A nanobody against a bacterial RelE/ParE family toxin

Our target is a RelE/ParE family toxin from a bacterial type II toxin-antitoxin system, with this sequence: MNDYNVVLSQEAEADLQDYIDYIMSTYKYKAPLTALRHYEDIFNILRTLNNMPESYSIQTGTSFLRFGANVRRINYKKMAIIYTVHGGIVYIHRIIAANLIKNL

Our starting binder is a nanobody of 119 residues: QVQLQESGGGLVQPGGSLRLSCAASGFDFRYHFMKWVRQAPEKGLEWVSTIYFASLIIYYKDSVKGRFTVSRDNAKNTLYLQMNSLKPEDAAQYYCARRKPGSLDFGYRGQGTQVTVSS

The predicted pose of the binder on its target:
């Protein structure tokens, strides 16, 4: 049960770098600490998917069909982590602002 | 301006080792994910490894796992690739890379450093 391997797509990796860049451009003197905290929070959430990643409900909205039939979602602040599970692999498709999902 | 400069390539026999370096400037290296990519003759760019912000998470292409180790020294703005047990198929021009906003591929990279593995 604890043997899932969590892998980020190139798009999800770019999404995460864009988010860090946004923090660095937006927060003044505390931007490095804020970026580190959000980065660690996101990866801690991803680590929870190492076990029982299928405990989250499959999304049924049409915005998710491009990721396949078994897409799942986790929220972190205003961001959504979009993923699927394939045999022992949890594939992270996107890490984007929740209000941007419809544009995917 | 973003600048990346690779070094440390050379000629080795199969089974040999090389350590590549990538000197970075023109951006805050500490807060950027960095990659190694390579290009063999008549081939496209091939992803080799990614090291994430704060060095907590590292991914490798399956064929190099256990043989290659990526690391970074944020105080020196330098990315490293330790390559052990080199095989002929590892021969390529090696580049470090940083994402470029709006780019669909590996973005910024330097001139590269050549790795040649000869029997």
């Amino acid at each position: 049960m604890n043997d899932y391997n969590v892998v980020l797509s190139q798009e999800a990796e770019a999404d995460l770098q864009d988010y860090i860049d946004y923090i660095m451009s937006t927060y003044k003197y505390k931007a490095p600490l804020t970026a580190l905290r959000h980065y660690e929070d996101i990866f801690n959430i991803l680590r929870t998917l190492n076990n029982m990643p299928e405990s989250y409900s499959i999304q049924t909205g049409t915005s998710f069909l491009r990721f396949g039939a078994n897409v799942r979602r986790i929220n972190y602040k205003k961001m959504a982590i979009i993923y699927t599970v394939h045999g022992g692999i949890v594939y992270i498709h996107r890490i984007i602002a929740a209000n941007l999902i419809k544009n995917l | 301006q973003v600048q990346l400069q690779e070094s440390g390539g050379g000629l080795v026999q199969p089974g040999g080792s090389l350590r590549l370096s990538c000197a970075a400037s023109g951006f805050d290296f500490r807060y950027h994910f960095m990659k190694w990519v390579r290009q063999a003759p008549e081939k496209g760019l091939e992803w080799v490894s990614t090291i994430y912000f704060a060095s907590l998470i590292i991914y490798y292409k399956d064929s190099v796992k256990g043989r290659f180790t990526v690391s970074r020294d944020n105080a020196k703005n330098t990315l490293y690739l330790q390559m052990n047990s080199l095989k002929p198929e590892d021969a390529a021009q090696y580049y470090c890379a940083r994402r470029k906003p709006g780019s669909l591929d590996f973005g910024y990279r330097g001139q590269g450093t050549q790795v040649t593995v000869s029997s």

The site is mostly helical. The target offers a polar stretch around Glu13, Gln17 and Asp18, and a more hydrophobic surface that includes Ile20, Met24, Leu36, Tyr39 and Phe43. The nanobody meets it with CDR1, CDR2 and CDR3, and I number its residues sequentially, without an antibody scheme. Every structure and effect on binding here is a computed estimate, and none has been measured. Each variant is made from the current lead and compared with it, beginning with the starting binder.

We open with T50Q. The predicted verdict is a loss. The binder's Thr50, in CDR2, only grazes the target's Glu13. Glutamine is longer and could in principle donate a hydrogen bond to that carboxylate, but the variant has no reliable modelled pose, so we cannot see what it does.

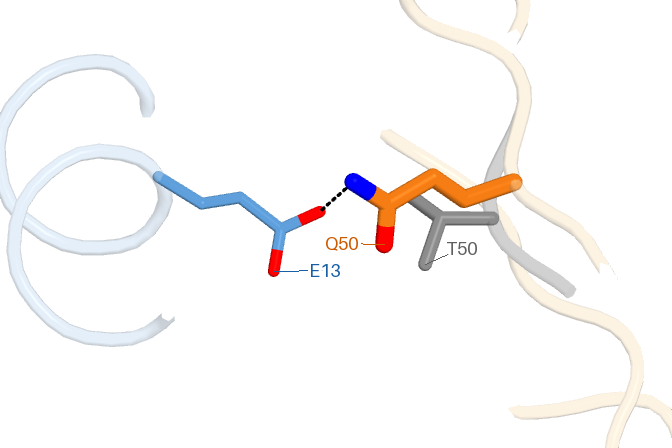
T50Q beside the target's Glu13, with the old side chain in gray, the new one in orange and the target in blue. The close-ups each come from a single predicted structure, whose polar contacts are dashed; the description keeps to bonds found in a majority of the models.

Y31D is a large loss for predicted binding. In CDR1, Tyr31 lays its ring against the target's Met24 and Pro32, while its backbone hydrogen bonds to the target's Gln17. The aspartate variant cannot be placed with confidence. A short, charged side chain is probably a poor substitute on such a nonpolar patch, where it would give up water and get little back.

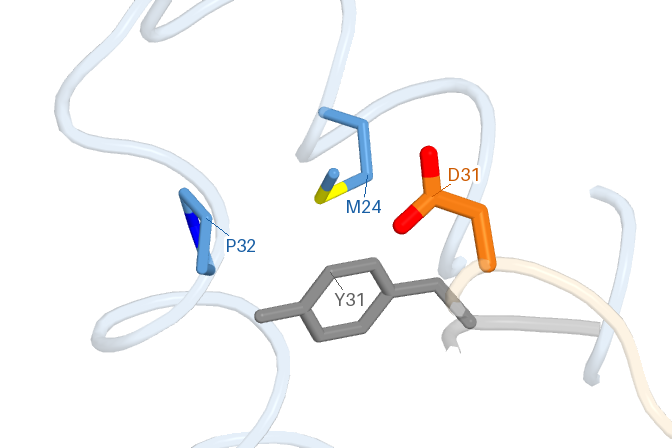
Y31D with the target's Met24 and Pro32.

The thing to know about T50L is that it weakens the predicted interaction. Again no dependable pose emerges. Leucine brings hydrocarbon bulk near the target's Glu13 and has no way to bond with a carboxylate, which may be the trouble.

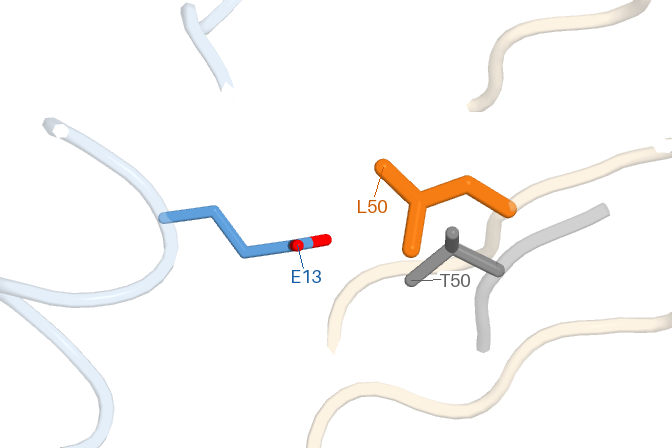
T50L next to the target's Glu13.

Here's the takeaway for Y52K: modelled binding deteriorates. Tyr52 of CDR2 rests against the target's Leu8, Glu13, Tyr39 and Phe43, and hydrogen bonds to that glutamate. Lysine might pair with the acid, but it presumably cannot replace the ring's broad packing surface. Its own placement is too uncertain to read.

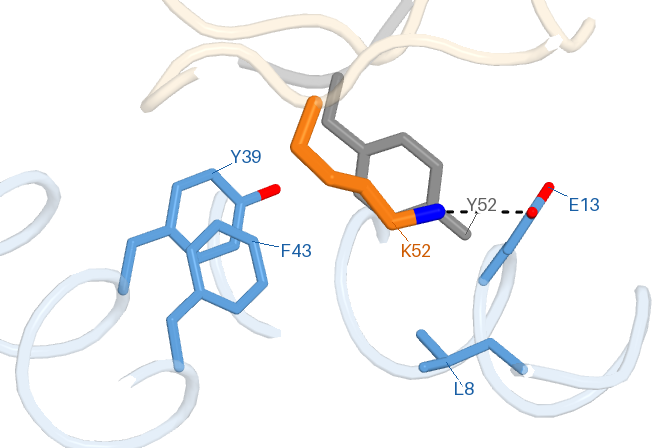
Y52K among the target's Leu8, Glu13, Tyr39 and Phe43.

Once F33L/T50Y is in the sequence, affinity is expected to be lower. Phe33 of CDR1 sits centrally, touching the target's Glu13, Leu16, Gln17, Ile20 and Tyr39. This variant shrinks that side chain and puts a large ring at the binder's position 50. With no trustworthy pose and both edits made together, we cannot divide the blame.

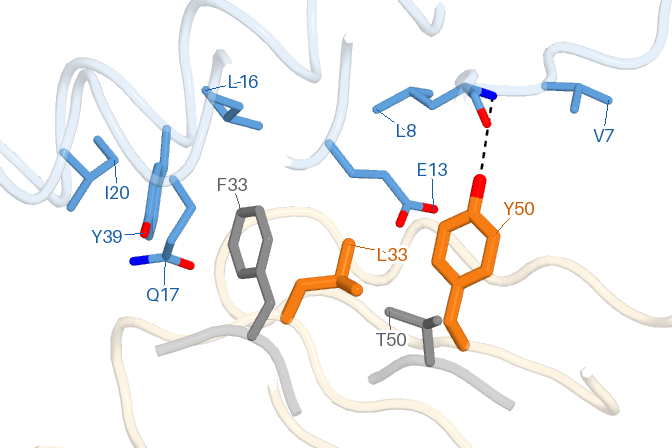
F33L/T50Y with target residues including Glu13, Leu16, Gln17, Ile20 and Tyr39.

Now take H32T/Y52Q. The computed verdict is neutral. In CDR1, His32 leans on the target's Gln17, which threonine hardly reaches. Gln52 in CDR2 keeps only the target's Phe43 from the tyrosine's partners. The nanobody also shifts: its Tyr31 trades the target's Pro32 for Ile20, its Phe33 trades the target's Ile20 and Tyr39 for Phe43, and its Tyr59 picks up the target's Val7. These new contacts may offset the losses, but a tie does not replace the current lead.

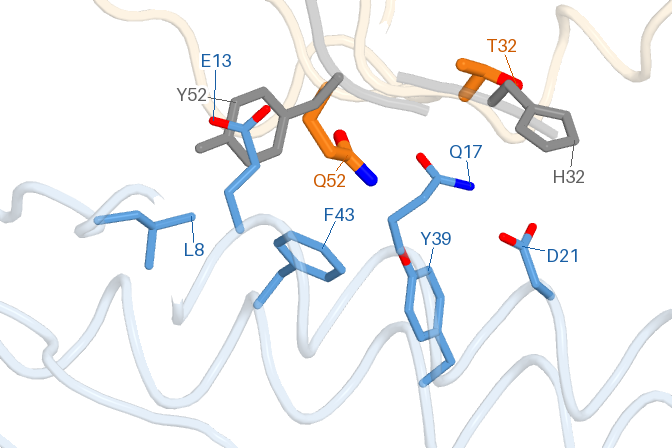
H32T/Y52Q with the target's Leu8, Glu13, Gln17, Asp21, Tyr39 and Phe43.

H32L/T50Y is a loss for predicted binding. Leucine replaces the histidine beside the target's polar Gln17, and tyrosine again goes in near the target's Glu13. No convincing pose results. Both variants carrying T50Y have lost ground, which casts suspicion on that edit, though neither isolates it.

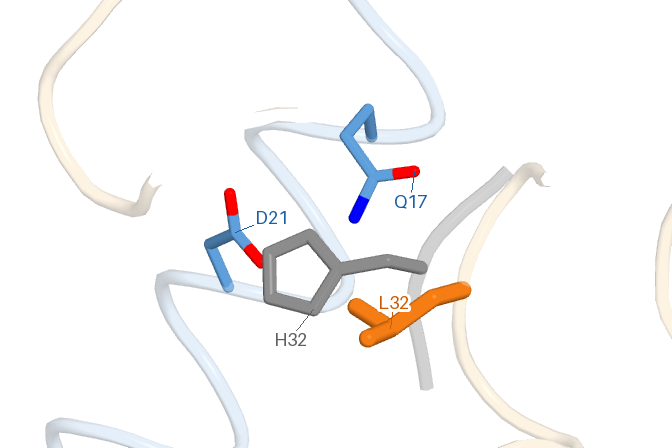
H32L near the target's Gln17 and Asp21.

What to know about R99G is that it weakens the modelled interaction. Arg99 of CDR3 lies along the target's Ala14 and Gln17 and forms a salt bridge with its Asp18. Glycine has no side chain to do either job, and it may loosen the loop too. That is inference, since the new pose is unresolved.

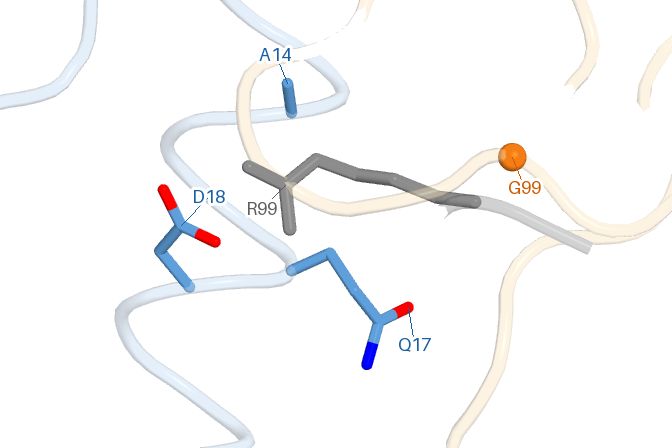
R99G with the target's Ala14, Gln17 and Asp18.

The takeaway for T50K is that predicted binding holds steady. Lysine reaches the target's Glu13, packing against it and forming a salt bridge, while the binder's Phe33 loses touch with the target's Ile20. Opposite charge may explain why lysine is tolerated where glutamine and leucine are not. Yet the binder's Lys35 already pairs with that glutamate, so another partner may add little. Thr50 stays.

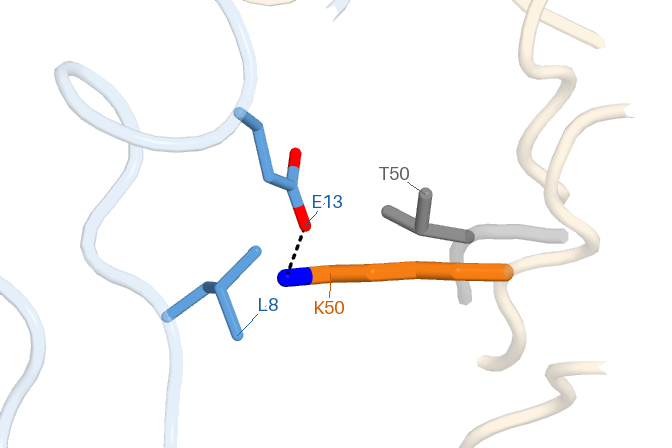
T50K with the target's Leu8 and Glu13.

With F33L/F53V in the sequence, expected affinity is about unchanged. The binder's Leu33 keeps only its contact with the target's Glu13 and its backbone hydrogen bond to Gln17. In CDR2, Phe53 spans the target's Ile20, Ala35, Leu36 and Tyr39, whereas valine reaches just Tyr39. The binder's Tyr31 gains the target's Leu36, but the contacts don't really explain why so much lost packing costs so little. Neither edit is kept.

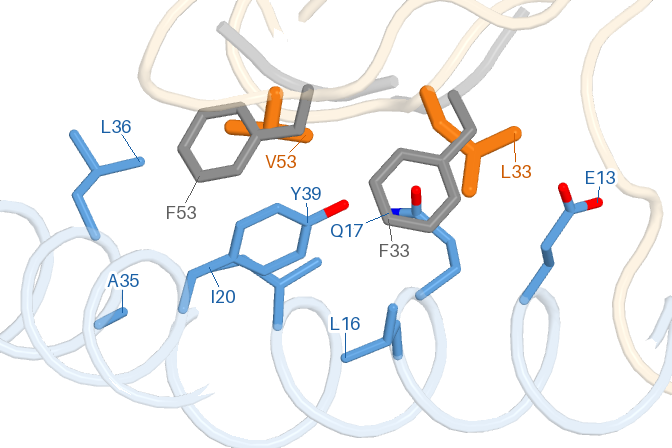
F33L/F53V with target residues including Glu13, Gln17, Ile20, Leu36 and Tyr39.

Consider Y52N. The predicted verdict is a loss. Asparagine is probably too small to cover the target's Leu8, Tyr39 and Phe43 as tyrosine does, and no firm pose is found. Glutamine is tolerated at this position, but in the company of H32T and a shifted pose. The starting binder is still the current lead.

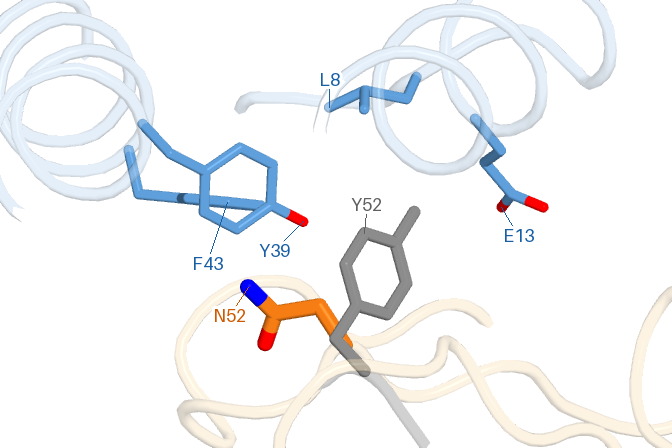
Y52N among the target's Leu8, Glu13, Tyr39 and Phe43.

F53M/F106Y is a gain for predicted binding. Met53 in CDR2 gives up the target's Ala35 but keeps Ile20, Leu36 and Tyr39, along with the backbone hydrogen bond to Tyr39. Being long, nonpolar and flexible, methionine may fit this surface more comfortably than a rigid ring. At position 106 in CDR3, neither residue makes a lasting target contact in this comparison. The contacts do not show which edit helps, and both go into the current lead.

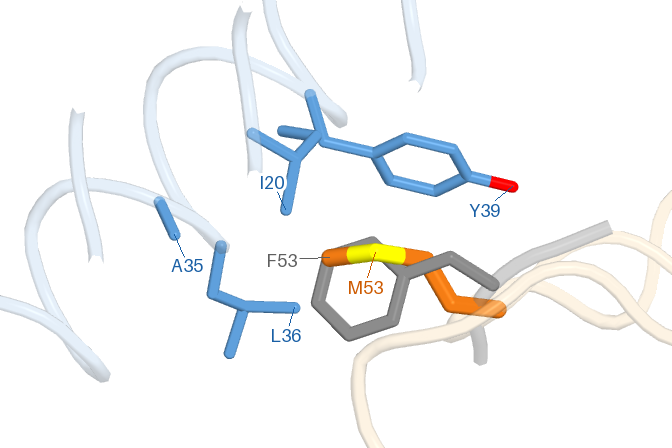
F53M against the target's Ile20, Ala35, Leu36 and Tyr39.

The thing to know about S55G is that it leaves the predicted interaction much as it is. Ser55 of CDR2 just brushes the target's Tyr39 and Glu40, and glycine makes no consistent contact, so there seems little to lose. The binder's Leu104 gains a backbone hydrogen bond to the target's Gln10, without evident benefit. Serine stays.

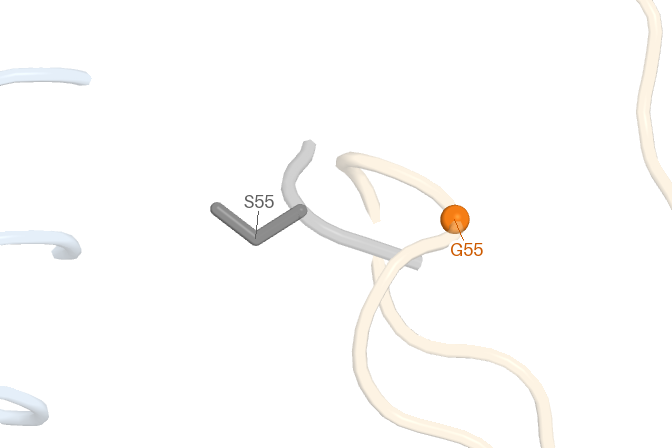
S55G, with the old binder laid onto the new pose and no target residue near enough to draw.

Here's the takeaway for L104V: computed binding holds steady. Leu104 of CDR3 touches the target's Glu11, and the shorter valine loses that contact. The hydrogen bond from the binder's Tyr59 to the backbone of the target's Val6 also goes. Both appear dispensable in this setting, and the current lead is unchanged.

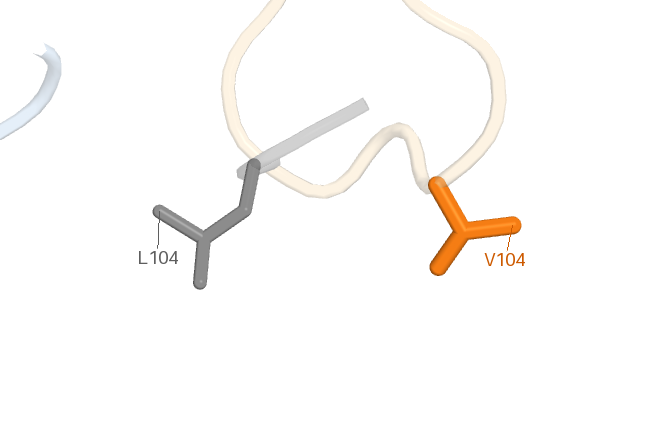
L104V, with the old binder overlaid on the new pose and no target residue within drawing range.

Once I57D is in the sequence, predicted affinity is higher. Ile57 of CDR2 simply packs against the target's Phe43. Aspartate keeps that contact and adds a hydrogen bond to the target's Tyr39 and a salt bridge with its Arg47. The likely lesson is that this edge of the hydrophobic surface has polar partners that isoleucine leaves unused. Asp57 is carried forward.

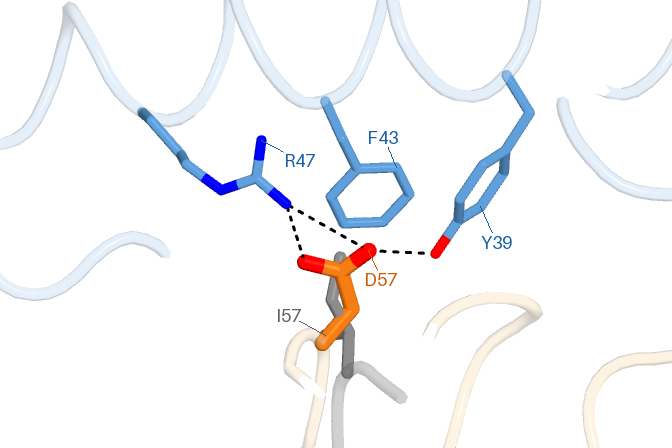
I57D with the target's Tyr39, Phe43 and Arg47.

We turn to L56N. The modelled verdict is a gain. Leu56 of CDR2 touches the target's Tyr39 in the starting binder, but has no stable contact in the current lead. Asparagine only skims the target's Arg47. Farther away, the binder's Tyr31 gains the target's Ala35, and the binder's Tyr106 now hydrogen bonds to the target's Glu13. The benefit may therefore be indirect, with a polar residue helping the nanobody settle. This variant becomes the current lead.

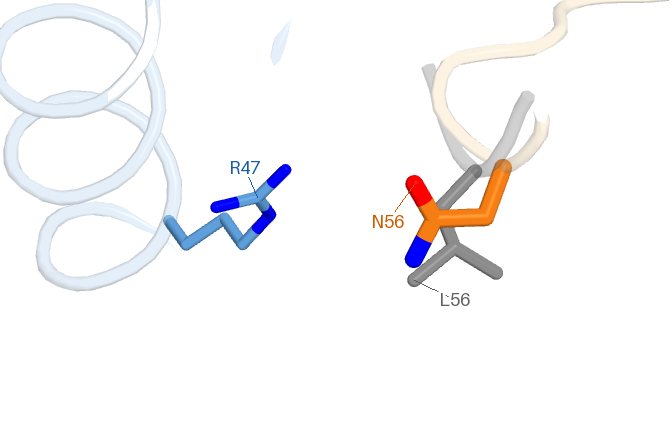
L56N near the target's Arg47.

Y52F/D57S is a large loss for predicted binding. The binder's Phe52 keeps the tyrosine's packing but has no hydroxyl to bond with the target's Glu13. Its Ser57 still engages the target's Tyr39 and Phe43, but has no charge to pair with Arg47. The binder's Tyr31, His32 and Tyr59 also lose the target's Ala35, Gln17 and Val6, respectively. Since packing survives at both edited positions, the missing polar bonds are plausible causes, though we cannot separate them.

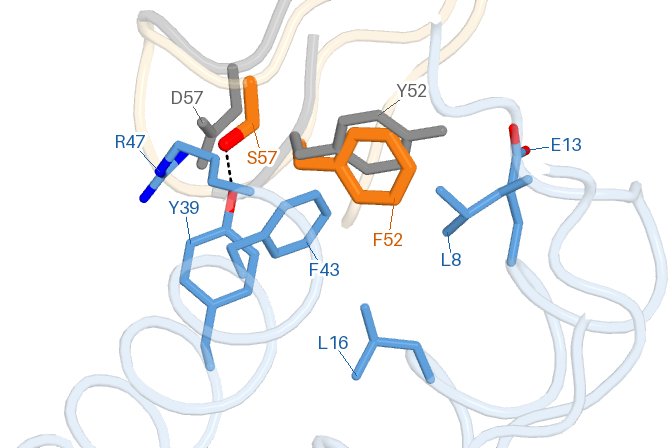
Y52F/D57S with the target's Leu8, Glu13, Leu16, Tyr39, Phe43 and Arg47.

What to know about K35N/A54I is that it greatly weakens the predicted interaction. Lys35 of CDR1 forms a salt bridge with the target's Glu13, which asparagine scarcely reaches. In CDR2, isoleucine adds contact with the target's Leu36, but the backbone hydrogen bonds from binder positions 53 and 54 to the target's Tyr39 disappear, perhaps because the added bulk displaces the loop. The binder's Arg99 gains a salt bridge to the target's Glu13, and its Gly102 a backbone hydrogen bond to the target's Asp18, yet these do not compensate. Either edit could be responsible.

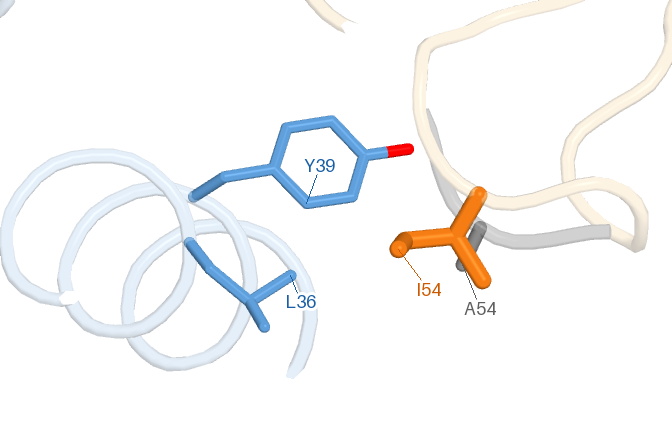
A54I beside the target's Leu36 and Tyr39.

The takeaway for M53P/D57L is that modelled binding deteriorates sharply. The binder's Pro53 still touches the target's Tyr39 but loses Ile20, Leu36 and the backbone hydrogen bond, as might follow from a compact, rigid residue with no amide hydrogen. Its Leu57 keeps only the target's Phe43. The target's Tyr39 also loses packing from the binder's Tyr52 and the bond from its Ala54, which now touches the target's Glu40, and the binder's Tyr106 lets go of the target's Glu13. Together the edits seem to loosen the hold of CDR2, and neither is kept.

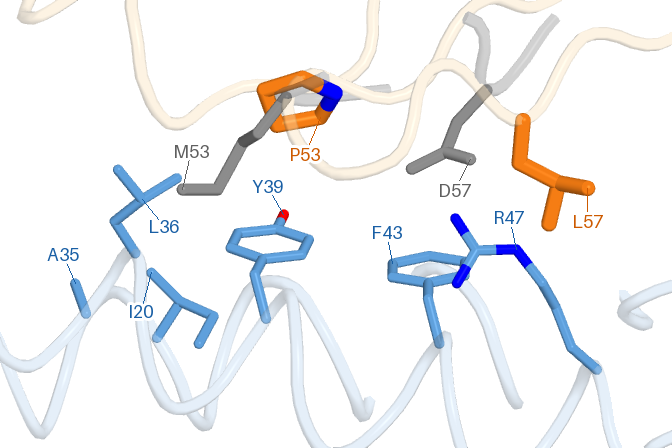
M53P/D57L with the target's Ile20, Ala35, Leu36, Tyr39, Phe43 and Arg47.

The best design overall carries F53M/L56N/I57D/F106Y. It has a confidently modelled interface and is predicted to bind far better than the start. Here is its sequence: QVQLQESGGGLVQPGGSLRLSCAASGFDFRYHFMKWVRQAPEKGLEWVSTIYMASNDIYYKDSVKGRFTVSRDNAKNTLYLQMNSLKPEDAAQYYCARRKPGSLDYGYRGQGTQVTVSS

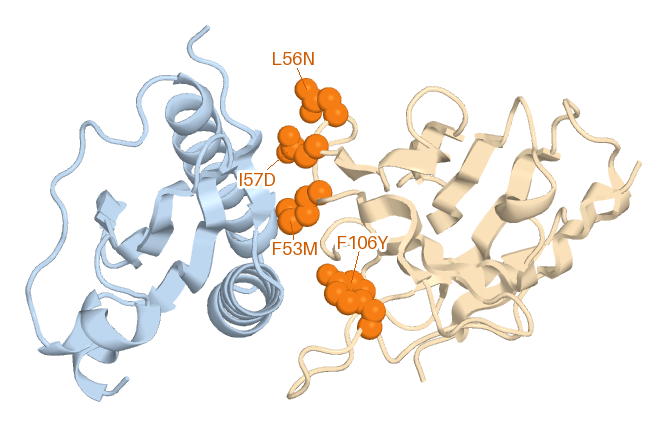
The whole final complex, with the target in pale blue, the binder in pale orange and the side chains that differ from the start as orange spheres.

So what does this target want? On its nonpolar surface, the predictions favor aromatic side chains at binder positions 31 and 52, with hydrophobic support from Phe33 and Met53, although smaller residues at those last two are tolerated together. On its acidic stretch, they favor positive charges and hydrogen bond donors: the binder's Lys35, Tyr52 and Tyr106 around the target's Glu13, and the binder's Arg99 against the target's Asp18. In CDR2, they favor a polar Asn56, an Asp57 that reaches the target's Tyr39 and Arg47, and a backbone at positions 53 and 54 that can bond to that same tyrosine.

The predictions argue against aspartate at binder position 31, larger uncharged residues at 50, lysine or asparagine at 52, and glycine at 99. From paired edits, they also caution against proline at 53, bulk at 54, and stripping away the polar groups that meet the target's Glu13 and Arg47, even when the local packing looks intact.